# A nanobody against dynein light chain

The surface that concerns us lies on dynein light chain from Aphanomyces: a helix bearing both polar and hydrophobic side chains, together with nearby strands and loops. A nanobody covered this patch, and a script introduced mutations, always into the best design so far. Every structure and outcome here came from computational prediction, and nothing was measured at the bench.

The target sequence: MTTRENNKQLETDMDEHGDMKSDVLNQAAVAMEQFSEEKEISKHLKTWLEEKYGPTWHCIVGSEYKTSFTYESKNFIKFNVGKKCITLFRHS

The starting nanobody: QVQLQESGGGLVQPGGSLRLSCAASGFTFSRSLMSWVRQAPGEGREWVSSIIWKYGNTYYADSVKGRFTIARDNVKNTLYLLMDSLKSDDTAVYYCARHDLGGPTYDSWGQGTQVTVSS

Predicted complex (target, then binder):
Amino acid sequence: MTTRENNKQLETDMDEHGDMKSDVLNQAAVAMEQFSEEKEISKHLKTWLEEKYGPTWHCIVGSEYKTSFTYESKNFIKFNVGKKCITLFRHS
Amino acid sequence: QVQLQESGGGLVQPGGSLRLSCAASGFTFSRSLMSWVRQAPGEGREWVSSIIWKYGNTYYADSVKGRFTIARDNVKNTLYLLMDSLKSDDTAVYYCARHDLGGPTYDSWGQGTQVTVSS
């Protein structure tokens, strides 16, 4: 993995002093183990975050995509797990 | 019974290197998200790095990206943090921590190892 590709494995503005980043990374591993379908992975992550941190979260799971959206500050994360790219953000 | 023990900390000059180790027992190391978390005096805990066992993905805080490397040894049940180009801002107690599948945020912590980077 190149330095440039390693730098893109995780993109987030979540607080480094909070637990949200590690929670999301762990739950992504859980979801990838439990589900093969991207729709089910996204539903698990969205639902889990909403149960722990409150509404309203949105989740995109795929392999390659471009996005544009508004989100609440400190509530954005995008990262790769295996060959999938997962994006989560909070916006009501 | 889950046990985590960090070691390898010490006093180092800016620009220096250290390798931290976390010995683990009482669980299957490979079934967890494993993380390094640090706490500087008077501050809250700060996430540093994580590894997901099954997929091999590694993740780093922006403050350490390009300088730190997380690694594991499944034979020795040991997690490592290789720290290069150390700066005074890296001074902290470093903890290894485990997320259990489906459990709360970090369910197991070590006692920590002190890293001090003095000018």
């Amino acid at each position: 993995m190149t330095t440039r590709e390693n730098n893109k494995q995780l993109e987030t503005d979540m607080d480094e002093h909070g637990d949200m980043k590690s929670d999301v990374l762990n739950q992504a591993a859980v979801a990838m183990e439990q589900f093969s379908e991207e729709k089910e992975i996204s539903k698990h992550l969205k639902t889990w975050l909403e149960e722990k941190y409150g509404p309203t979260w949105h989740c995109i799971v795929g392999s390659e995509y471009k996005t544009s959206f508004t989100y609440e500050s400190k509530n954005f994360i995008k990262f790769n797990v295996g060959k999938k790219c997962i994006t989560l953000f909070r916006h009501s | 019974q889950v046990q985590l023990q960090e070691s390898g900390g010490g006093l180092v000059q800016p620009g220096g290197s250290l390798r931290l180790s976390c010995a683990a027992s009482g669980f299957t190391f490979s079934r967890s998200l494993m993380s390094w978390v640090r706490q500087a005096p008077g501050e809250g805990r700060e996430w540093v790095s994580s590894i997901i066992w099954k997929y091999g993905n590694t993740y780093y805080a922006d403050s350490v990206k390009g300088r730190f490397t997380i690694a594991r040894d499944n034979v020795k049940n040991t997690l490592y943090l290789l720290m290069d180009s150390l700066k005074s801002d890296d001074t902290a107690v470093y903890y290894c921590a485990r997320h259990d599948l489906g459990g709360p945020t970090y369910d197991s912590w070590g006692q920590g190892t002190q890293v001090t980077v003095s000018s």

We will number residues sequentially along each chain, without an antibody numbering scheme. At the start, the binder's CDR1 and CDR3 loops met the target helix around S22 and N26. CDR2 reached across to target Q9 and the stretch from N80 to G82, while the binder's framework residue W47 rested against target L10 and K21.

## The helix and its neighbouring strands

We begin with S30K in CDR1 and N57D in CDR2, which together scored above the starting design. Binder position 30 had no stable contact before or after. At 57, aspartate kept the contact with target V81 and the hydrogen bond to the G82 backbone, gave up bonds to Q9 and N80, and settled against K8. A negative charge near that lysine may have helped. Both mutations were carried forward.

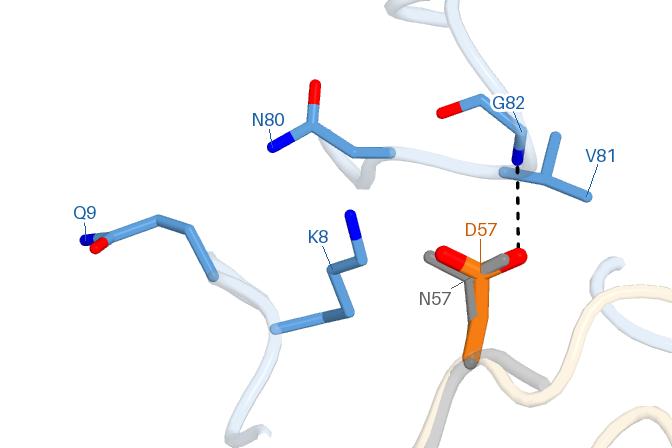
N57D beside target K8, Q9, N80, V81 and G82, with the old side chain in gray, the new one in orange and target residues in blue. Here and below, any dashes link polar atoms that lie close in one sampled model; the text counts only contacts that most of the models share.

In CDR3, H99K was predicted to be neutral. Histidine had leaned on target S22 and N26; lysine hydrogen-bonded to both and formed a salt bridge with D23. Binder L33, meanwhile, lost target L25. The added polar contacts brought no net gain, and histidine stayed.

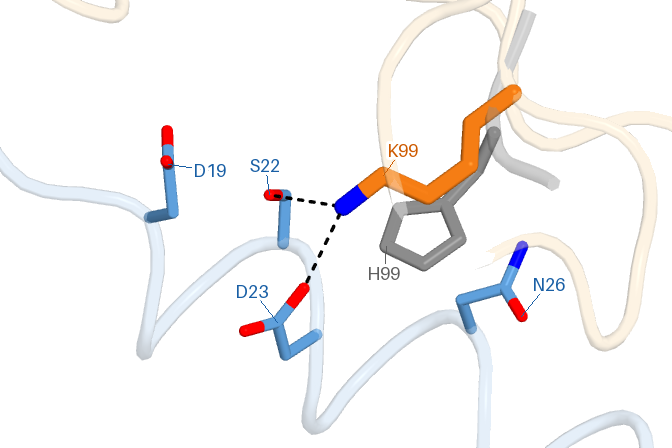
H99K with target D19, S22, D23 and N26.

The variant with L33I and Y106F ranked lower and was dropped. In CDR1, leucine had touched target S22, L25 and N26, whereas isoleucine touched N26 and A29. In CDR3, phenylalanine still lay against target S22 but, lacking a hydroxyl, made no hydrogen bond to it. Either of these conservative-looking changes could have been responsible.

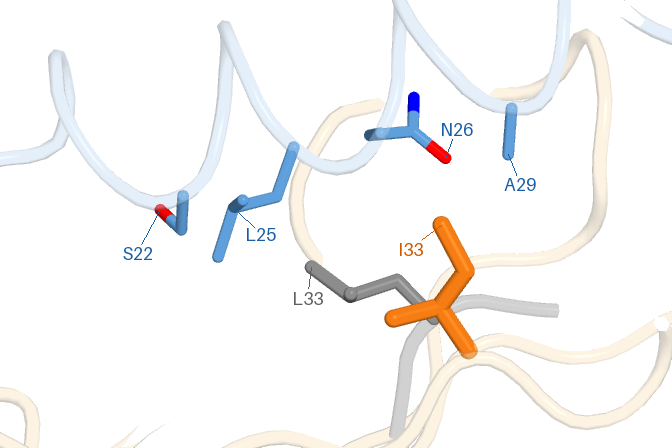
L33I among target S22, L25, N26 and A29.

R31H with Y59L was predicted to be strongly deleterious and was discarded. Binder R31 had formed a salt bridge with target E33. Binder Y59 had nestled against target L10, L25 and F79 while hydrogen-bonding to the N80 backbone, a double role that a leucine side chain cannot fill. The variant could not be placed reliably, so any lost contact remained an inference.

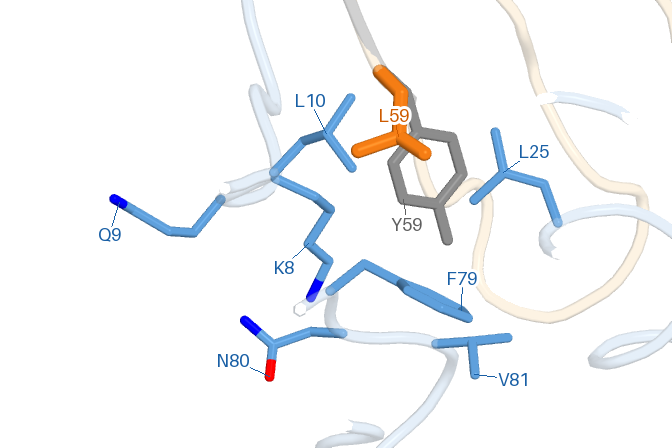
Y59L laid onto the earlier design's pose, near target L10, L25, F79 and N80.

On its own, D57E scored below the best design so far. Glutamate retained the contacts with target V81 and G82 and exchanged packing against K8 for a hydrogen bond to Q9. Since the charge was unchanged, the extra length may have suited this corner less well. Aspartate remained.

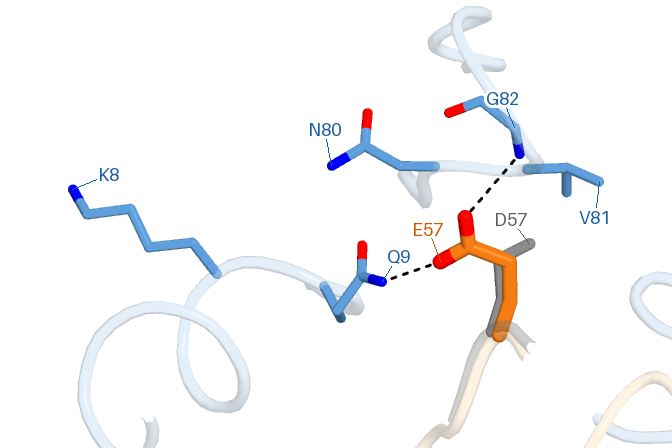
D57E beside target K8, Q9, V81 and G82.

Pairing I52T with Y106R was predicted to be deleterious. In CDR2, isoleucine had covered the hydrophobic target residues A29 and V81, and the smaller, polar threonine held neither. Arginine at 106 found a salt bridge with target D19 but abandoned tyrosine's contacts with S22. The new charge pair apparently did not repay the losses, and neither mutation was kept.

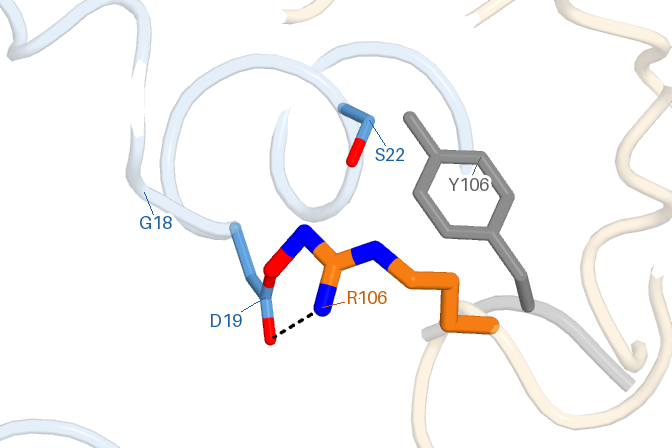
Y106R with target G18, D19 and S22.

## CDR3 near the target's D23

T105G ranked higher and was carried forward. Threonine had touched target D19 and D23 and hydrogen-bonded to D23; glycine bonded to D23 through its own backbone. Next door, binder P104 gained contact with target W48, and binder Y59 regained target Q9. Removing a side chain plausibly let the loop settle more comfortably, since glycine can adopt backbone shapes that other residues resist.

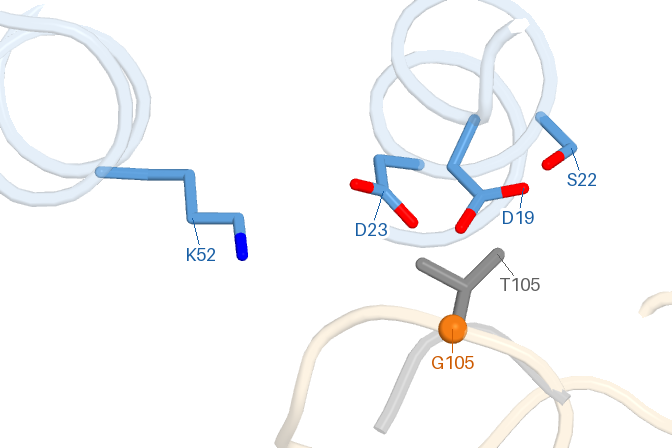
T105G near target D19, S22, D23 and K52.

T58E with P104A scored level with the best design so far and was not retained. Binder position 58 only grazed the target near Q9 with either side chain. At 104, alanine kept proline's contact with target W48 but lost K52, suggesting that the latter was dispensable.

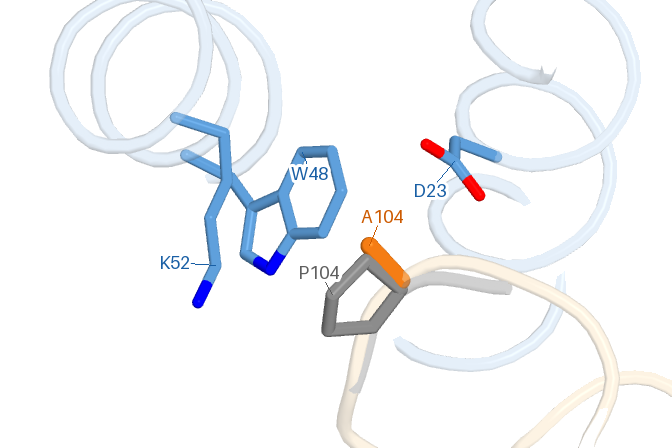
P104A with target D23, W48 and K52.

## Where CDR1 and CDR2 meet the target

The single mutation L33G scored far below the best design so far and was rejected. Leucine had lain across target S22, L25 and N26, and with glycine no dependable binding geometry emerged. Stripping away that side chain probably left a gap against the helix, and it may also have loosened CDR1.

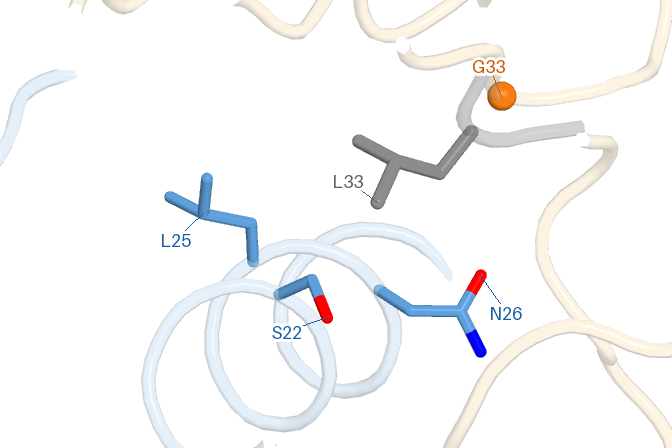
L33G laid onto the earlier design's pose, facing target S22, L25 and N26.

I52F with Y55R ranked much lower and was set aside. Binder I52 had contacted target A29 and V81, and binder Y55 had contacted M32 and V81. A bulkier ring might have crowded this hydrophobic patch, and a charge might have suited it poorly, but the variant's placement was too uncertain to tell us.

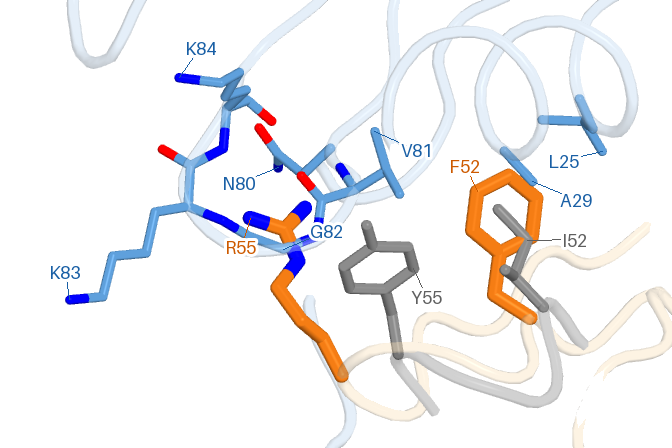
I52F and Y55R superimposed on the earlier design's pose, near target L25, A29, V81 and G82.

The reversion K30S was predicted to be neutral, so lysine stayed. Neither residue engaged the target consistently, although elsewhere binder W53 gained target A29 and E33 and binder L33 lost S22. Think back to our first variant: this result suggested that its gain came mainly from N57D.

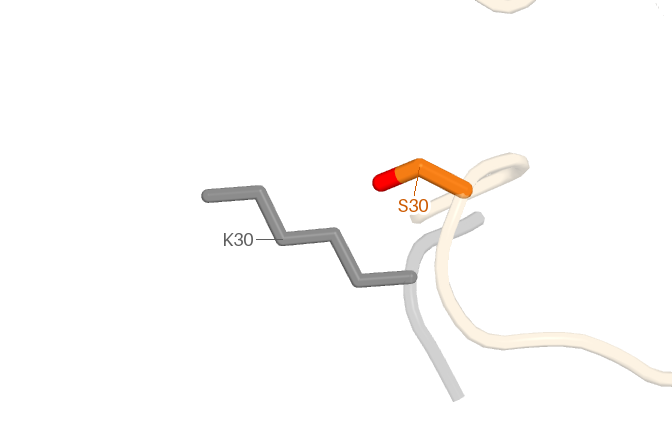
K30S, with no target residue close enough to be drawn.

Combining L33V with the reversion D57N gave a variant that ranked lower and was dropped. Valine reached only target N26, losing S22 and L25. Asparagine recovered its hydrogen bond to the target's N80 backbone but removed the negative charge. Binder I52, P104 and Y106 also lost contacts. The cost could not be assigned to one mutation, though valine had lost the same partners as isoleucine, its fellow beta-branched residue.

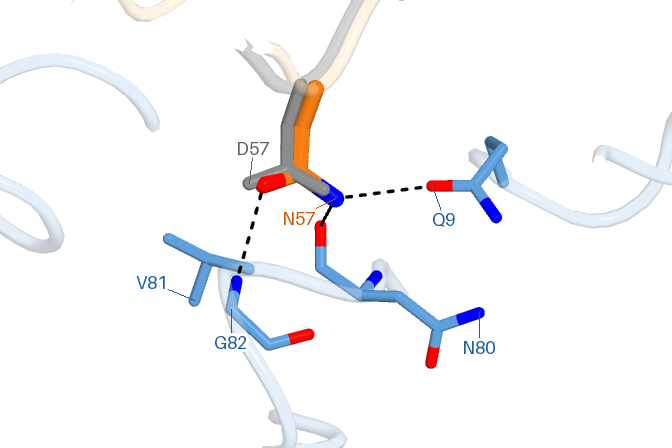
D57N beside target Q9, N80, V81 and G82.

## Along the helix face

L101D left the ranking essentially unchanged and was not adopted. Leucine had merely brushed target N26 and V30, and aspartate brushed N26 and Q27. This CDR3 side chain was probably exposed enough at this stage to tolerate very different chemistry.

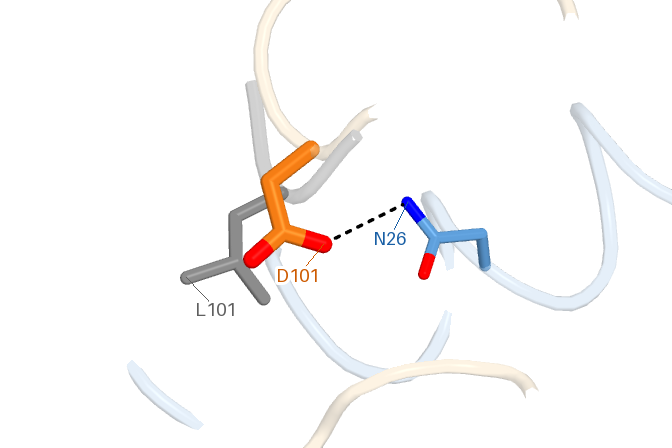
L101D near target N26.

Together, K54Y and H99Y were predicted to be neutral. Tyrosine at 54 traded a salt bridge with target E33 for broad packing over A29, M32, E33, V81 and G82, while binder I52 lost V81 and binder Y55 lost M32. Tyrosine at 99 reproduced histidine's contacts with target S22, D23 and N26. Gains and losses may have cancelled, and the pair was not kept.

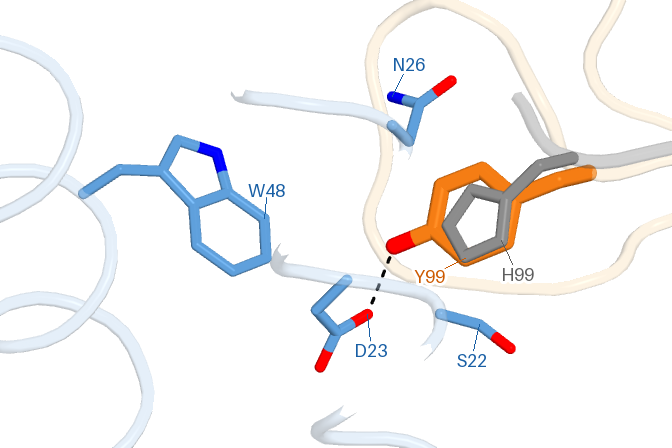
H99Y with target S22, D23, N26 and W48.

L33F with P104T scored about the same as the best design so far, which stayed in place. Phenylalanine preserved leucine's contacts with target S22, L25 and N26, so a larger hydrophobic residue appeared to fit. Threonine at 104 added target D23 and Y53 to proline's W48 and K52, with no evident reward.

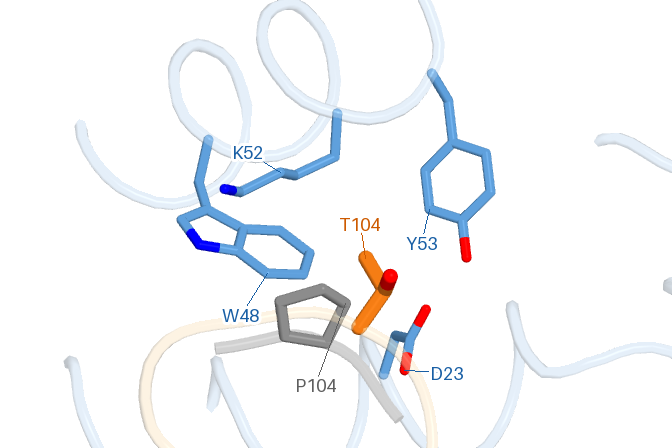
P104T among target D23, W48, K52 and Y53.

H99Y, now paired with D100E, was predicted to be beneficial, and both mutations were carried forward. Tyrosine kept histidine's contacts, and position 100 kept its backbone hydrogen bond to target N26. The backbones of binder Y99 and G102 now bonded to N26 too, and binder L101 packed against target N26 and A29. Some contacts went, including the bond from binder G105 to target D23. CDR3 seemed to have gathered around the asparagine, whose amide can both donate and accept hydrogen bonds. Neither mutation was tested alone, so the credit belonged to the pair.

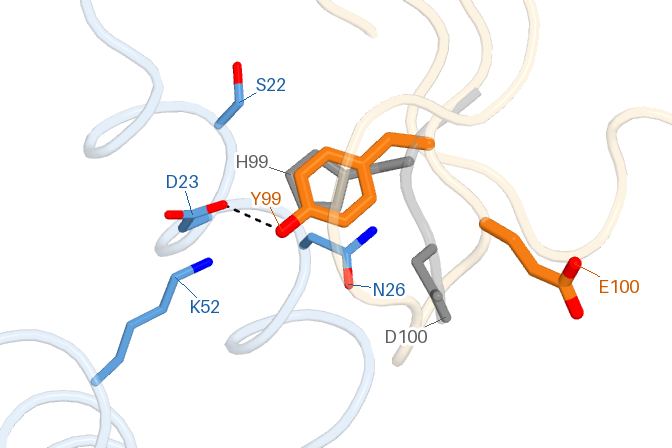
H99Y and D100E with target S22, D23, N26 and K52.

K54R with Y106T ranked far lower and was discarded. Arginine turned a glancing contact with target E33 into a salt bridge. Threonine, however, lost tyrosine's packing and hydrogen bond with target S22, and binder Y99 came away from target D23. Lost support for CDR3 was a plausible cause, although the two mutations were not separated.

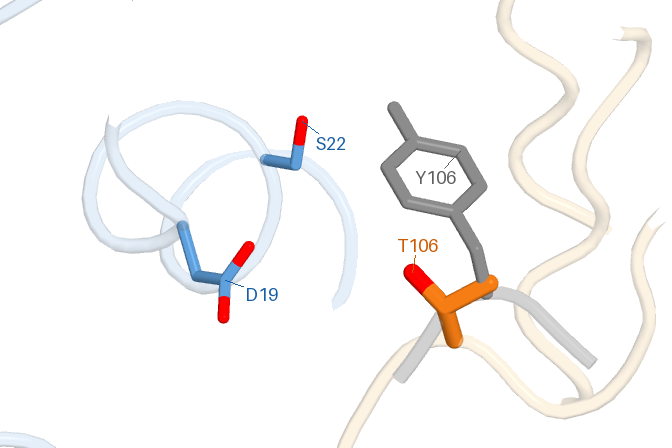
Y106T beside target D19 and S22.

The variant carrying K54N and Y99N scored below the best design so far and was not kept. Position 54 only skimmed target E33 either way. Asparagine at 99 held on to target N26 but lost S22 and D23, and binder Y106 lost its hydrogen bond to S22. Histidine, lysine and tyrosine had all been able to span these target residues; asparagine was perhaps too short.

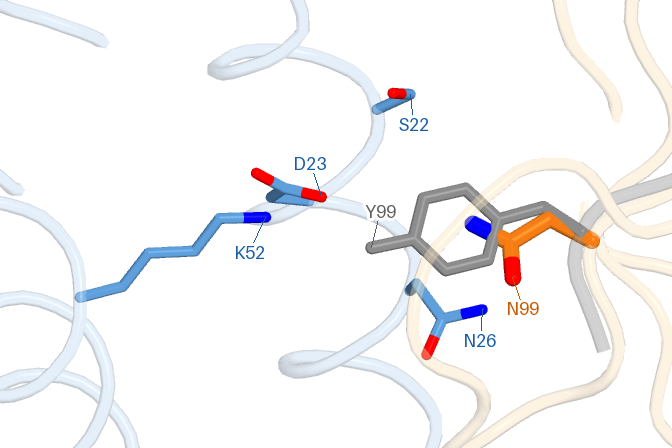
Y99N with target S22, D23, N26 and K52.

L33Y with S50R was predicted to be strongly deleterious and was rejected. Binder L33 had rested on target S22 and L25, with the small S50 just within reach of L25. The variant gave no trustworthy arrangement to inspect. Since phenylalanine had been tolerated at 33, the ring alone seemed a less likely culprit than the added hydroxyl or a large, charged arginine near the target's leucine.

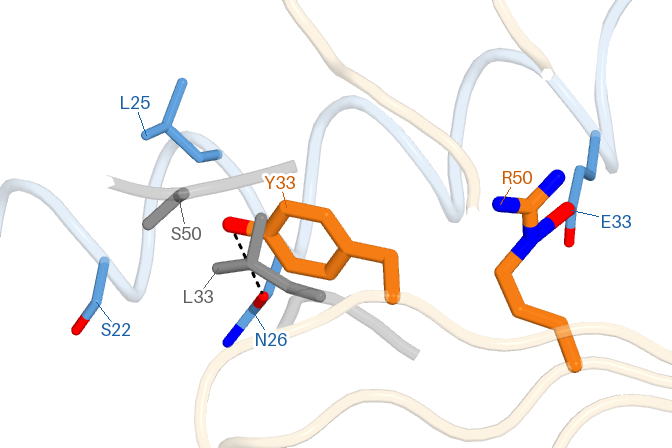
L33Y and S50R laid onto the earlier design's pose, near target S22, L25, N26 and E33.

## The whole interface

The best design overall carried S30K, N57D, H99Y, D100E and T105G. It ranked far higher than the starting nanobody, and its interface was predicted with confidence.

Its sequence: QVQLQESGGGLVQPGGSLRLSCAASGFTFKRSLMSWVRQAPGEGREWVSSIIWKYGDTYYADSVKGRFTIARDNVKNTLYLLMDSLKSDDTAVYYCARYELGGPGYDSWGQGTQVTVSS

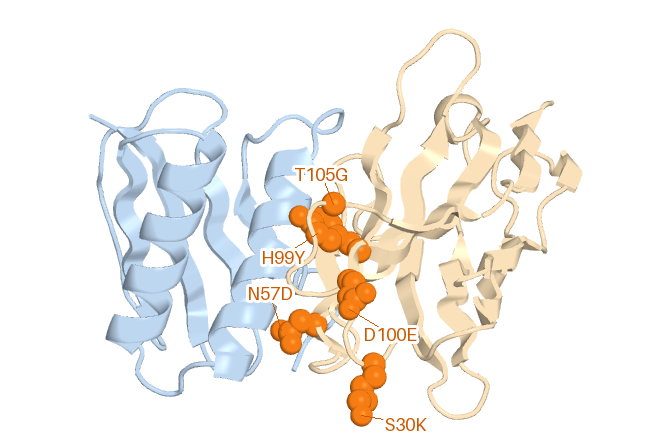
The final complex, with the target in pale blue, the binder in pale orange and side chains that differ from the start as orange spheres.

So what did this target want? The predictions favored a hydrophobic centre: leucine, or possibly phenylalanine, at binder position 33 against target S22 and L25, binder I52 and Y55 over target A29 and V81, and binder Y59 against target L10, L25 and F79. Around it, they favored a short acid at 57 near target G82. Binder R31 paired with target E33, and framework W47, never varied, lay on target L10 and K21.

In CDR3, the predictions favored tyrosine at 99 together with glutamate at 100, backbone hydrogen bonds around target N26, glycine at 105, and tyrosine at 106 against target S22. Binder positions 30, 58, 101 and 104 appeared tolerant. The clearest thing to avoid was glycine at 33. Paired mutations also argued against beta-branched residues there, arginine at 50 or 55, and replacing binder I52, Y59 or Y106, even when the variant offered a new salt bridge in exchange.